# Editing an antibody Fv against the polymeric immunoglobulin receptor

Our target was an Ig-like V-type domain of the polymeric immunoglobulin receptor from the donkey, Equus asinus.

Target sequence: GGKVSISCPFTSANLPNVKSVCKQIADKHCVRVIDSAGYKEPSYEGRAKLIIQGTTQTEFFFIIDQLQVEDDGKYVCQAGDDSSGDKSNVDLHV

Starting Fv, with heavy (HC) and light (LC) chains each numbered sequentially: VH: QVQLVQSGAEVKKPGASVKVSCKASGYSFTNYYIHWVRQAPGQGLEWMGYIQPEEGDTKYNEKFKGKATMTSDTSASTAYMELSSLRSDDTAVYYCARKSGPTYDLAYWGQGTTVTVSS VL: DIVMTQSPSTLSASVGDRVTITCKASQSISKKLAWYQQKPGKAPKLLISDATTLQSGVPSRFSGSGSGTEFTLTISSLQPDDFATYFCQQDNSYPWTFGQGTKLEIK

Here is the predicted structure of the unmutated complex.
């Protein structure tokens, strides 16, 4: 039942680009959790959000509250697309 | 079924304002952004911006900053877009729309609201 | 802003024809491109997402291809229901932008 805020840095080249977070479930398989184009995976309904601060900040935040055991795992933050975007990894231990 | 139902057509004089509504049903309203898209007569589609209903966060196409104001009422599952200081070139059909999933773009659209500005 | 340029602007064709509509982006958008069909008085209908993924309920005669800056929508055998205006749209970068449209008319 706790709350976590994950910082997701990116480079200024990706300021206009869509931000997303996925949860890695297998090698090379990452399932989208949330993005800045309006998607949220149903199991995160009511407890996950993205915070994107203005047009000049090179960091966005992924927030999960009401933490569940199933939330444990590796998350990939992304700004931009797979080929030219910025990625960062966060291990969440619940 | 996911459904977006918009308010009816409006006829306005220059200088007035109008507030278009978009009532969502068939899904959890706060889980998806509502995007707004306009289409002037005989012209293409223009993305105006979005609202995140849970937090009220908005992003506007720079072209529409100062013209459009997007809000939502989560208790009514309704998004709103207000257009201020109407001019004749604001005459258009205004759509609300939502993504279907992570790999799909705007799959769910309202029926559109025609706003006519004439003197 | 990423400019999306469609060609042709108008296309005249007959039932049974194979038609191709192209869309060029002013910079790479990877595969973040959607195709929409719009009939007069109706909201746009999503046909294809991520350049190539056909939406459920869309006939298999529709297909999309491309990545980077050049994309195509192909209708392999034109049917009467396919006469409409078609738009491409990039969802890689804000602001999201649409092509100017291609009107597909009966010959």
């Amino acid at each position: 039942g706790g709350k976590v805020s994950i910082s997701c840095p990116f480079t200024s080249a990706n300021l206009p680009n869509v931000k997303s977070v996925c949860k890695q479930i297998a090698d090379k398989h990452c399932v989208r959790v949330i993005d800045s184009a309006g998607y949220k995976e149903p199991s995160y309904e009511g407890r996950a959000k993205l915070i994107i601060q203005g047009t000049t900040q090179t960091e966005f935040f992924f927030i999960i509250d009401q933490l569940q055991v199933e939330d444990d795992g590796k998350y990939v933050c992304q700004a931009g697309d797979d080929s030219s975007g910025d990625k960062s990894n966060v291990d969440l231990h619940v | 079924q996911v459904q977006l139902v918009q308010s009816g057509a409006e006829v306005k004089k220059p200088g007035a304002s109008v507030k278009v509504s978009c009532k969502a049903s068939g899904y959890s309203f706060t889980n998806y952004y509502i995007h707004w898209v306009r289409q002037a007569p005989g012209q293409g589609l223009e993305w105006m911006g979005y609202i995140q209903p849970e937090e009220g966060d908005t992003k506007y196409n720079e072209k529409f900053k100062g013209k459009a104001t997007m809000t939502s009422d989560t208790s009514a599952s309704t998004a709103y877009m207000e257009l201020s200081s109407l001019r004749s070139d604001d005459t258009a059909v205004y759509y609300c729309a939502r993504k279907s999933g992570p790999t799909y773009d705007l799959a769910y659209w309202g029926q559109g609201t025609t706003v006519t500005v004439s003197s | 802003d990423i400019v999306m340029t469609q060609s042709p602007s108008t296309l005249s064709a007959s039932v049974g024809d194979r038609v191709t509509i192209t869309c060029k982006a002013s910079q790479s958008i990877s595969k973040k491109l959607a195709w929409y069909q719009q009939k007069p008085g109706k909201a746009p209908k999503l046909l294809i997402s991520d350049a190539t993924t056909l939406q459920s309920g869309v006939p298999s005669r529709f297909s999309g291809s491309g990545s980077g800056t050049e994309f195509t929508l192909t209708i392999s055998s034109l049917q009467p229901d396919d006469f409409a205006t078609y738009f491409c749209q990039q969802d890689n970068s804000y602001p999201w932008t649409f092509g100017q449209g291609t009107k597909l008319e009966i010959k």

Nothing here was measured: every structure and every outcome was a computed prediction.

## Round 1: HC Q52D

We began in CDR-H2, where HC Q52D likely lost on binding against the starting design. The edit swapped a neutral amide for a shorter, negatively charged side chain. Neither version could be placed reliably on the target, so no contact explained the loss. The start remained our working design.

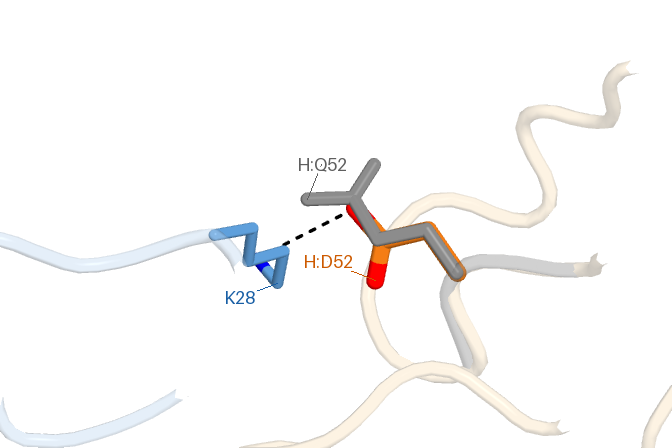
HC Q52D near target K28, with the old binder laid onto the new pose, the old side chain gray, the new one orange and the target blue. Each close-up shows one of several predicted models, with close polar atoms joined by dashes; only those that persist from model to model count as bonds in the text.

## Round 2: HC Y32S and HC K99R

Relative to the working design, HC Y32S with HC K99R made a poorer predicted binder. CDR-H1 gave up an aromatic ring, while CDR-H3 kept its positive charge in a bulkier form. With the binding mode still uncertain, neither edit could be singled out, and both were dropped.

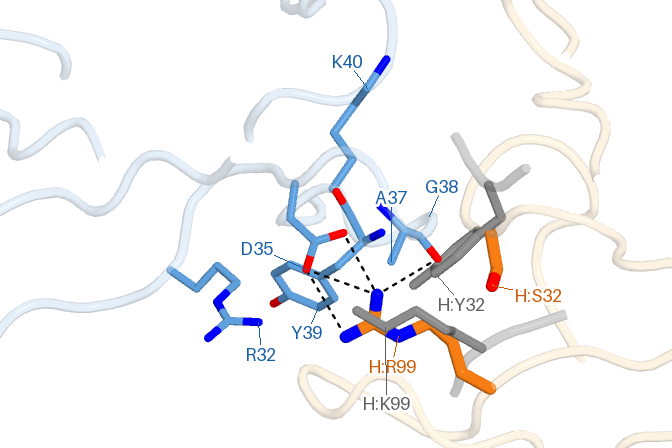
HC K99R and HC Y32S with target R32, D35, A37, G38, Y39 and K40.

## Round 3: LC N92W

With LC N92W applied, binding was presumably reduced. A small polar residue in CDR-L3 had become the largest aromatic one, but there was no dependable picture of the complex to tell us why that hurt. The asparagine stayed.

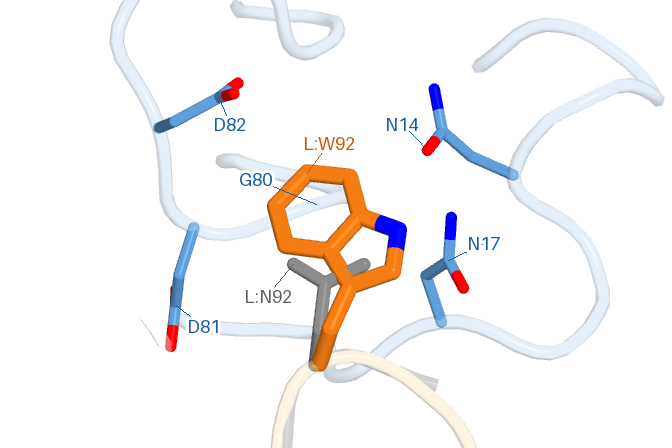
LC N92W with target N14, N17, G80, D81 and D82.

## Round 4: HC H35I

The HC H35I variant was a worse predicted binder than the working design. Isoleucine removed the ability of this CDR-H1 side chain to form hydrogen bonds. That may have mattered, although neither model was firm enough to show it, and the histidine was kept.

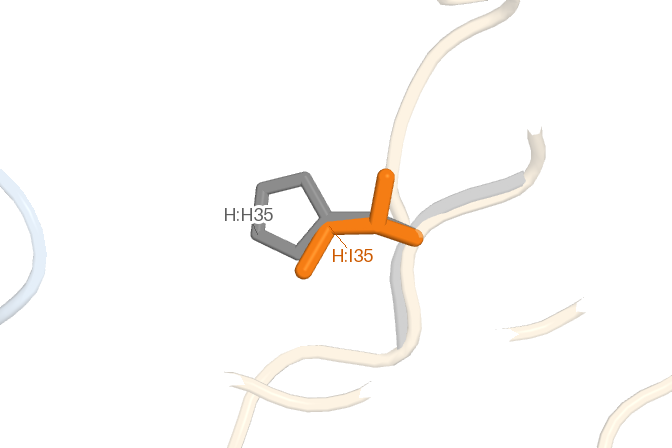
HC H35I, with the old binder laid onto the new pose and no target residue near enough to draw.

## Round 5: LC N92Y

Against the working design, LC N92Y likely lost on binding and was set aside. Tyrosine and tryptophan had now fared alike here, suggesting that a large ring suited this position poorly. Again, we had no trustworthy contacts to check that against.

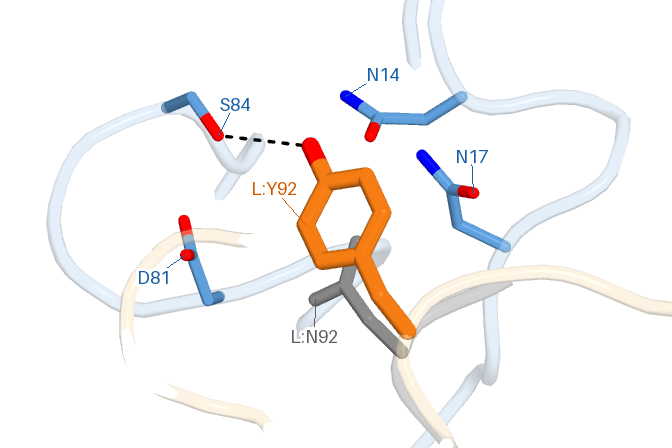
LC N92Y with target N14, N17, D81 and S84.

## Round 6: HC E55D and LC Y94F

HC E55D with LC Y94F made the Fv a better predicted binder than the working design, and both edits were carried forward. For the first time, the model placed the antibody with confidence.

In CDR-L3, LC F94 lay against target V18 and A37, and its backbone hydrogen-bonded to the backbone of target P16. In CDR-H2, HC D55 only grazed target K49. Removing the tyrosine hydroxyl plausibly suited a small nonpolar patch, while aspartate kept a negative charge near the lysine. Because the edits arrived together, we could not divide the credit.

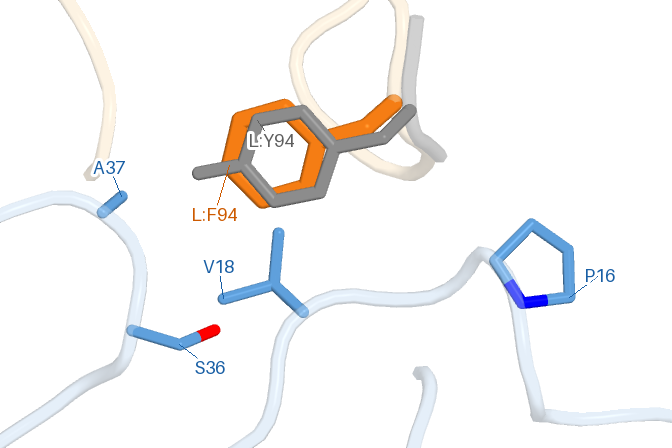
LC Y94F with target P16, V18, S36 and A37.

## Round 7: HC P102R

With HC P102R applied, binding was presumably enhanced, and this became the working design. Proline and arginine did much the same job in CDR-H3: each rested against target R32 and Y39 and used its backbone to hydrogen-bond to that R32.

The new contact appeared nearby, where HC Y104 gained a hydrogen bond to target R32. Perhaps the loop had settled differently. Charge attraction was an unlikely explanation, since the edit put one arginine beside another.

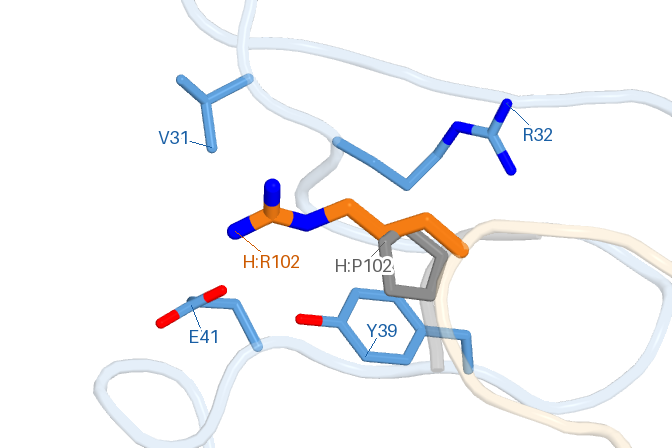
HC P102R with target V31, R32, Y39 and E41.

## Round 8: LC D91T

The LC D91T variant was a better predicted binder than the working design and replaced it. Both side chains at this CDR-L3 position merely brushed target V18, so their own contacts did not explain the gain.

Elsewhere, HC R102 picked up a hydrogen bond to the backbone of target R32. One reading was that removing a charge with no partner on the target helped the neighboring loops to fit.

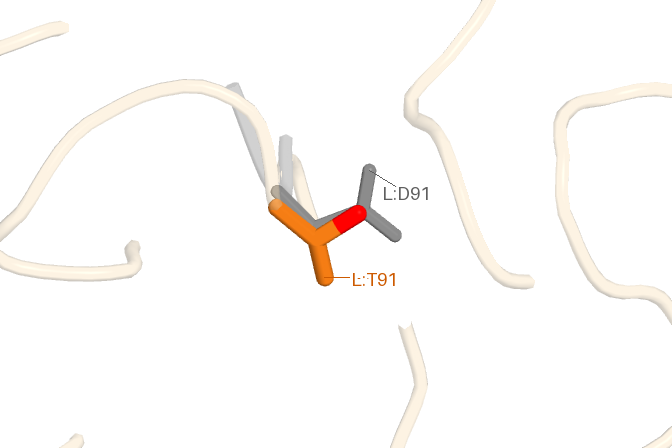
LC D91T, with no target residue close enough to draw.

## Round 9: HC E54N and LC K32I

Against the working design, HC E54N with LC K32I likely tied on binding, and neither was kept. HC E54 had formed a salt bridge with target K40, which the neutral asparagine hardly reached. In CDR-L1, LC K32 had leaned on target V18, whereas the isoleucine met target D81.

Either the salt bridge was worth little, or the LC edit made up for its loss. A tie between paired edits could not tell us which.

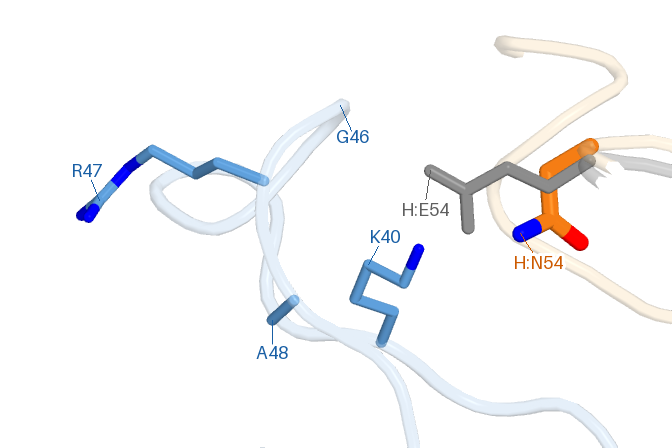
HC E54N with target K40, G46, R47 and A48.

## Round 10: HC R102E and LC S30H

Relative to the working design, HC R102E with LC S30H made an equivalent predicted binder, so nothing was carried forward. The glutamate lost the arginine's hydrogen bonds to target Y39 and to the backbone of target R32. It still sat against both residues and kept the bond from its own backbone to R32. LC H30 stayed against target D81 without the serine's hydrogen bond.

Notice that even a charge reversal left the pair level. That suggested that backbone contact and packing counted for more than charge at HC position 102.

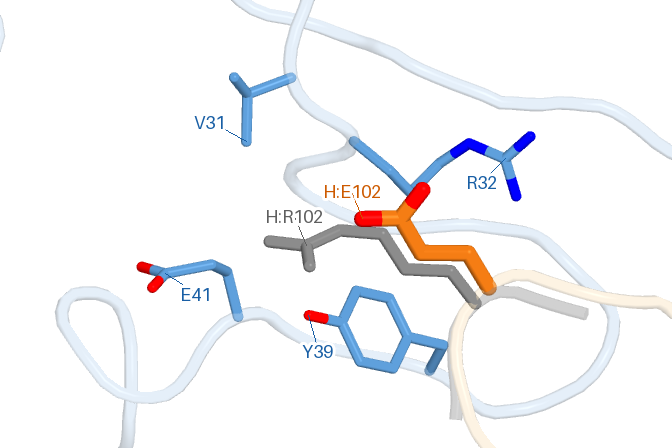
HC R102E with target V31, R32, Y39 and E41.

## Round 11: HC R102P and LC K32E

With HC R102P and LC K32E applied, binding was presumably enhanced, and both entered the working design. The restored proline gave up the arginine's side-chain hydrogen bonds but retained the backbone bond to target R32 and the packing against target R32 and Y39. LC E32 lost the lysine's contact with target V18 and found no consistent partner.

So the contacts did not account for the gain. Proline had trailed arginine in round 7, which hinted that LC K32E helped, perhaps through longer-range electrostatics. But the background had changed, and that edit was never tried alone.

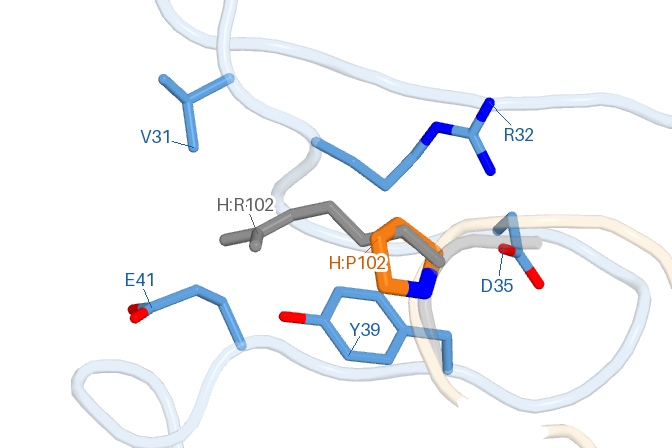
HC R102P with target V31, R32, D35, Y39 and E41.

## Round 12: LC S93Y

The LC S93Y variant was a worse predicted binder than the working design and was dropped. The serine had touched target P16 and hydrogen-bonded to target N17. Tyrosine lay against both but lost that bond.

Although neighboring LC N92 gained hydrogen bonds to target N17 and D81, they evidently did not compensate. A small hydroxyl side chain seemed to fit this target loop better than a ring.

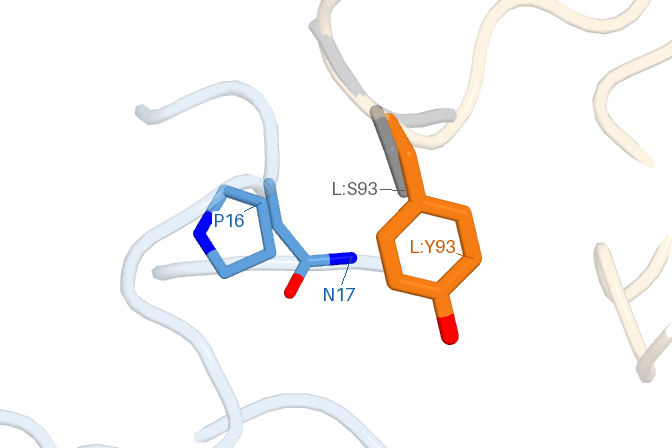
LC S93Y with target P16 and N17.

## Round 13: HC Y104I

Against the working design, HC Y104I likely lost on binding by a wide margin. Consider what this CDR-H3 tyrosine had been doing: it spanned target V18, R32, D35 and A37, and hydrogen-bonded to that R32. Isoleucine reached only target A37.

A branched aliphatic side chain apparently could not replace a broad ring with a polar tip. New contacts from LC S30 to target S83 and from LC E32 to target D81 did not rescue the variant, and the tyrosine stayed.

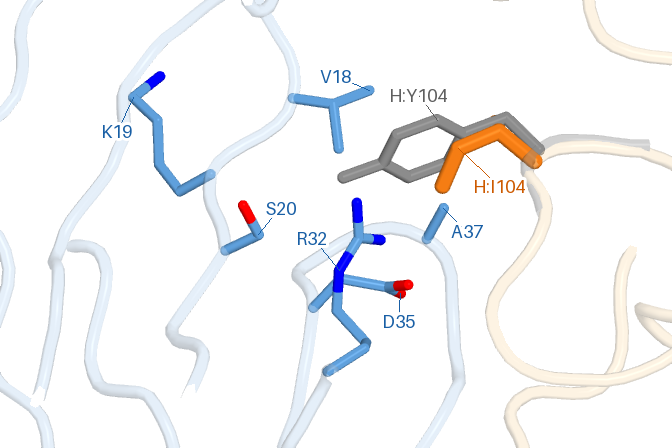
HC Y104I with target V18, K19, S20, R32, D35 and A37.

## Round 14: HC G101Y

Relative to the working design, HC G101Y made a poorer predicted binder and was not kept. Glycine had only skimmed target Y39. Tyrosine pressed against target R32 and Y39, but HC P102 lost its packing against those same residues.

Farther away, HC N31 lost its packing against target E45, while HC T30, HC E54 and LC N92 gained hydrogen bonds. The ring seemed to have displaced its neighbor and shifted the interface.

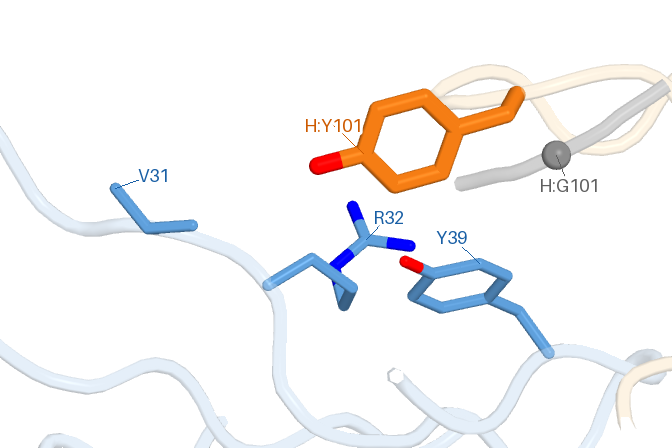
HC G101Y with target V31, R32 and Y39.

## Round 15: LC S30A and LC N92S

With LC S30A and LC N92S applied, binding was presumably maintained, and the working design stood. By this stage LC S30 simply rested against target D81, and alanine did likewise. LC S92 preserved the asparagine's backbone-to-backbone hydrogen bond with target V18.

Neither contact depended on the original side chain, which probably explained why small replacements were tolerated.

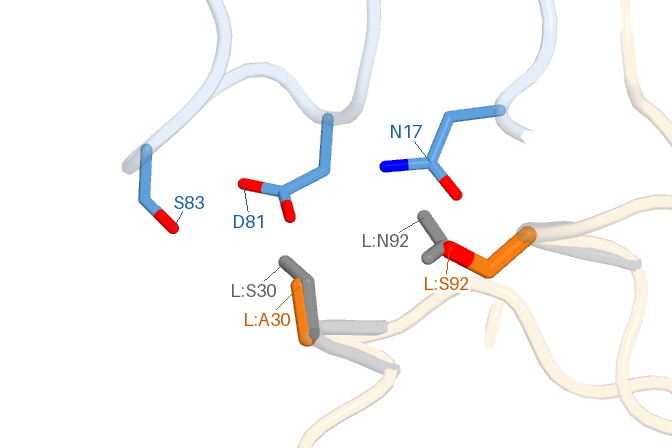
LC N92S and LC S30A with target N17, D81 and S83.

## Round 16: HC Y32V and HC P102W

The variant with HC Y32V and HC P102W was a far worse predicted binder than the working design and was discarded. Both original residues had lain against target Y39, and the proline had also engaged target R32. Afterward, the antibody could no longer be placed reliably.

Valine may have left a gap, or tryptophan may have crowded the site; the pair did not separate these possibilities.

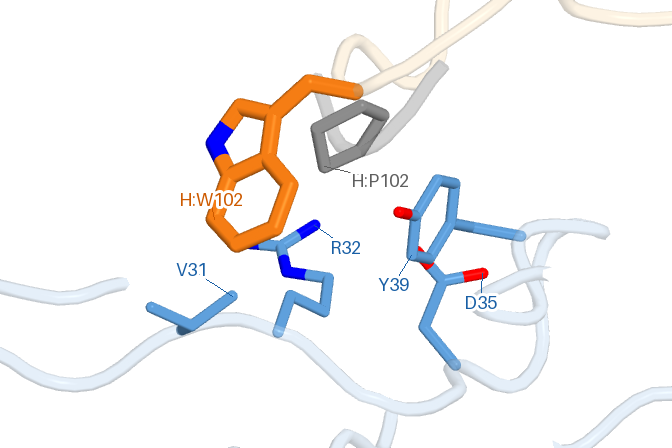
HC P102W with target V31, R32, D35 and Y39.

## Round 17: HC N31W

Against the working design, HC N31W likely lost heavily on binding, so the asparagine remained. In CDR-H1, it had made a backbone-to-backbone hydrogen bond with target K40 and had both touched and hydrogen-bonded to target E45.

Tryptophan kept all of this and added contact with target P42, so the contacts left the loss unexplained. Its bulk may have been costly beside this charged loop.

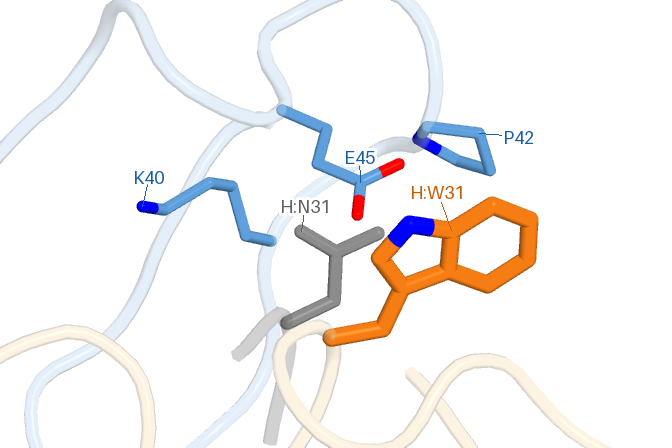
HC N31W with target K40, P42 and E45.

## The resulting design and what the predictions favored

The best design overall came from round 11 and was predicted to bind far better than the start. It carried HC E55D, LC K32E, LC D91T and LC Y94F.

Final sequence: VH: QVQLVQSGAEVKKPGASVKVSCKASGYSFTNYYIHWVRQAPGQGLEWMGYIQPEDGDTKYNEKFKGKATMTSDTSASTAYMELSSLRSDDTAVYYCARKSGPTYDLAYWGQGTTVTVSS VL: DIVMTQSPSTLSASVGDRVTITCKASQSISKELAWYQQKPGKAPKLLISDATTLQSGVPSRFSGSGSGTEFTLTISSLQPDDFATYFCQQTNSFPWTFGQGTKLEIK

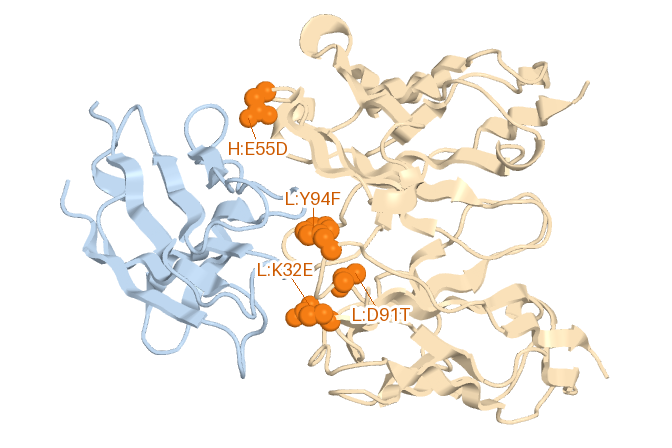
The whole final complex, with the target pale blue, the binder pale orange and side chains that differ from the start as orange spheres.

So what did this target want? At the center, the predictions favored aromatic residues around target R32 and the stretch from D35 to Y39. The clearest case was HC Y104, joined by HC Y32 against target Y39 and HC Y33 along target S36 to G38. HC K99 formed a salt bridge with target D35, and HC H35 hydrogen-bonded to the backbone of target A37. LC F94 and LC W96 added nonpolar contact with that alanine.

Around this center, the predictions favored compact polar residues: HC N31 at target E45, LC S93 at target N17, and asparagine or serine at LC position 92. Acidic HC E54 and HC D55 paired with target K40 and K49, although neither bridge was tested alone. Threonine was preferred to aspartate at LC position 91, and HC position 102 accommodated proline, arginine or glutamate, depending on the accompanying edits.

Above all, the predictions favored keeping the ring of HC Y104 and avoiding large aromatics at HC positions 31 and 101 and LC positions 92 and 93, even where they offered new contacts.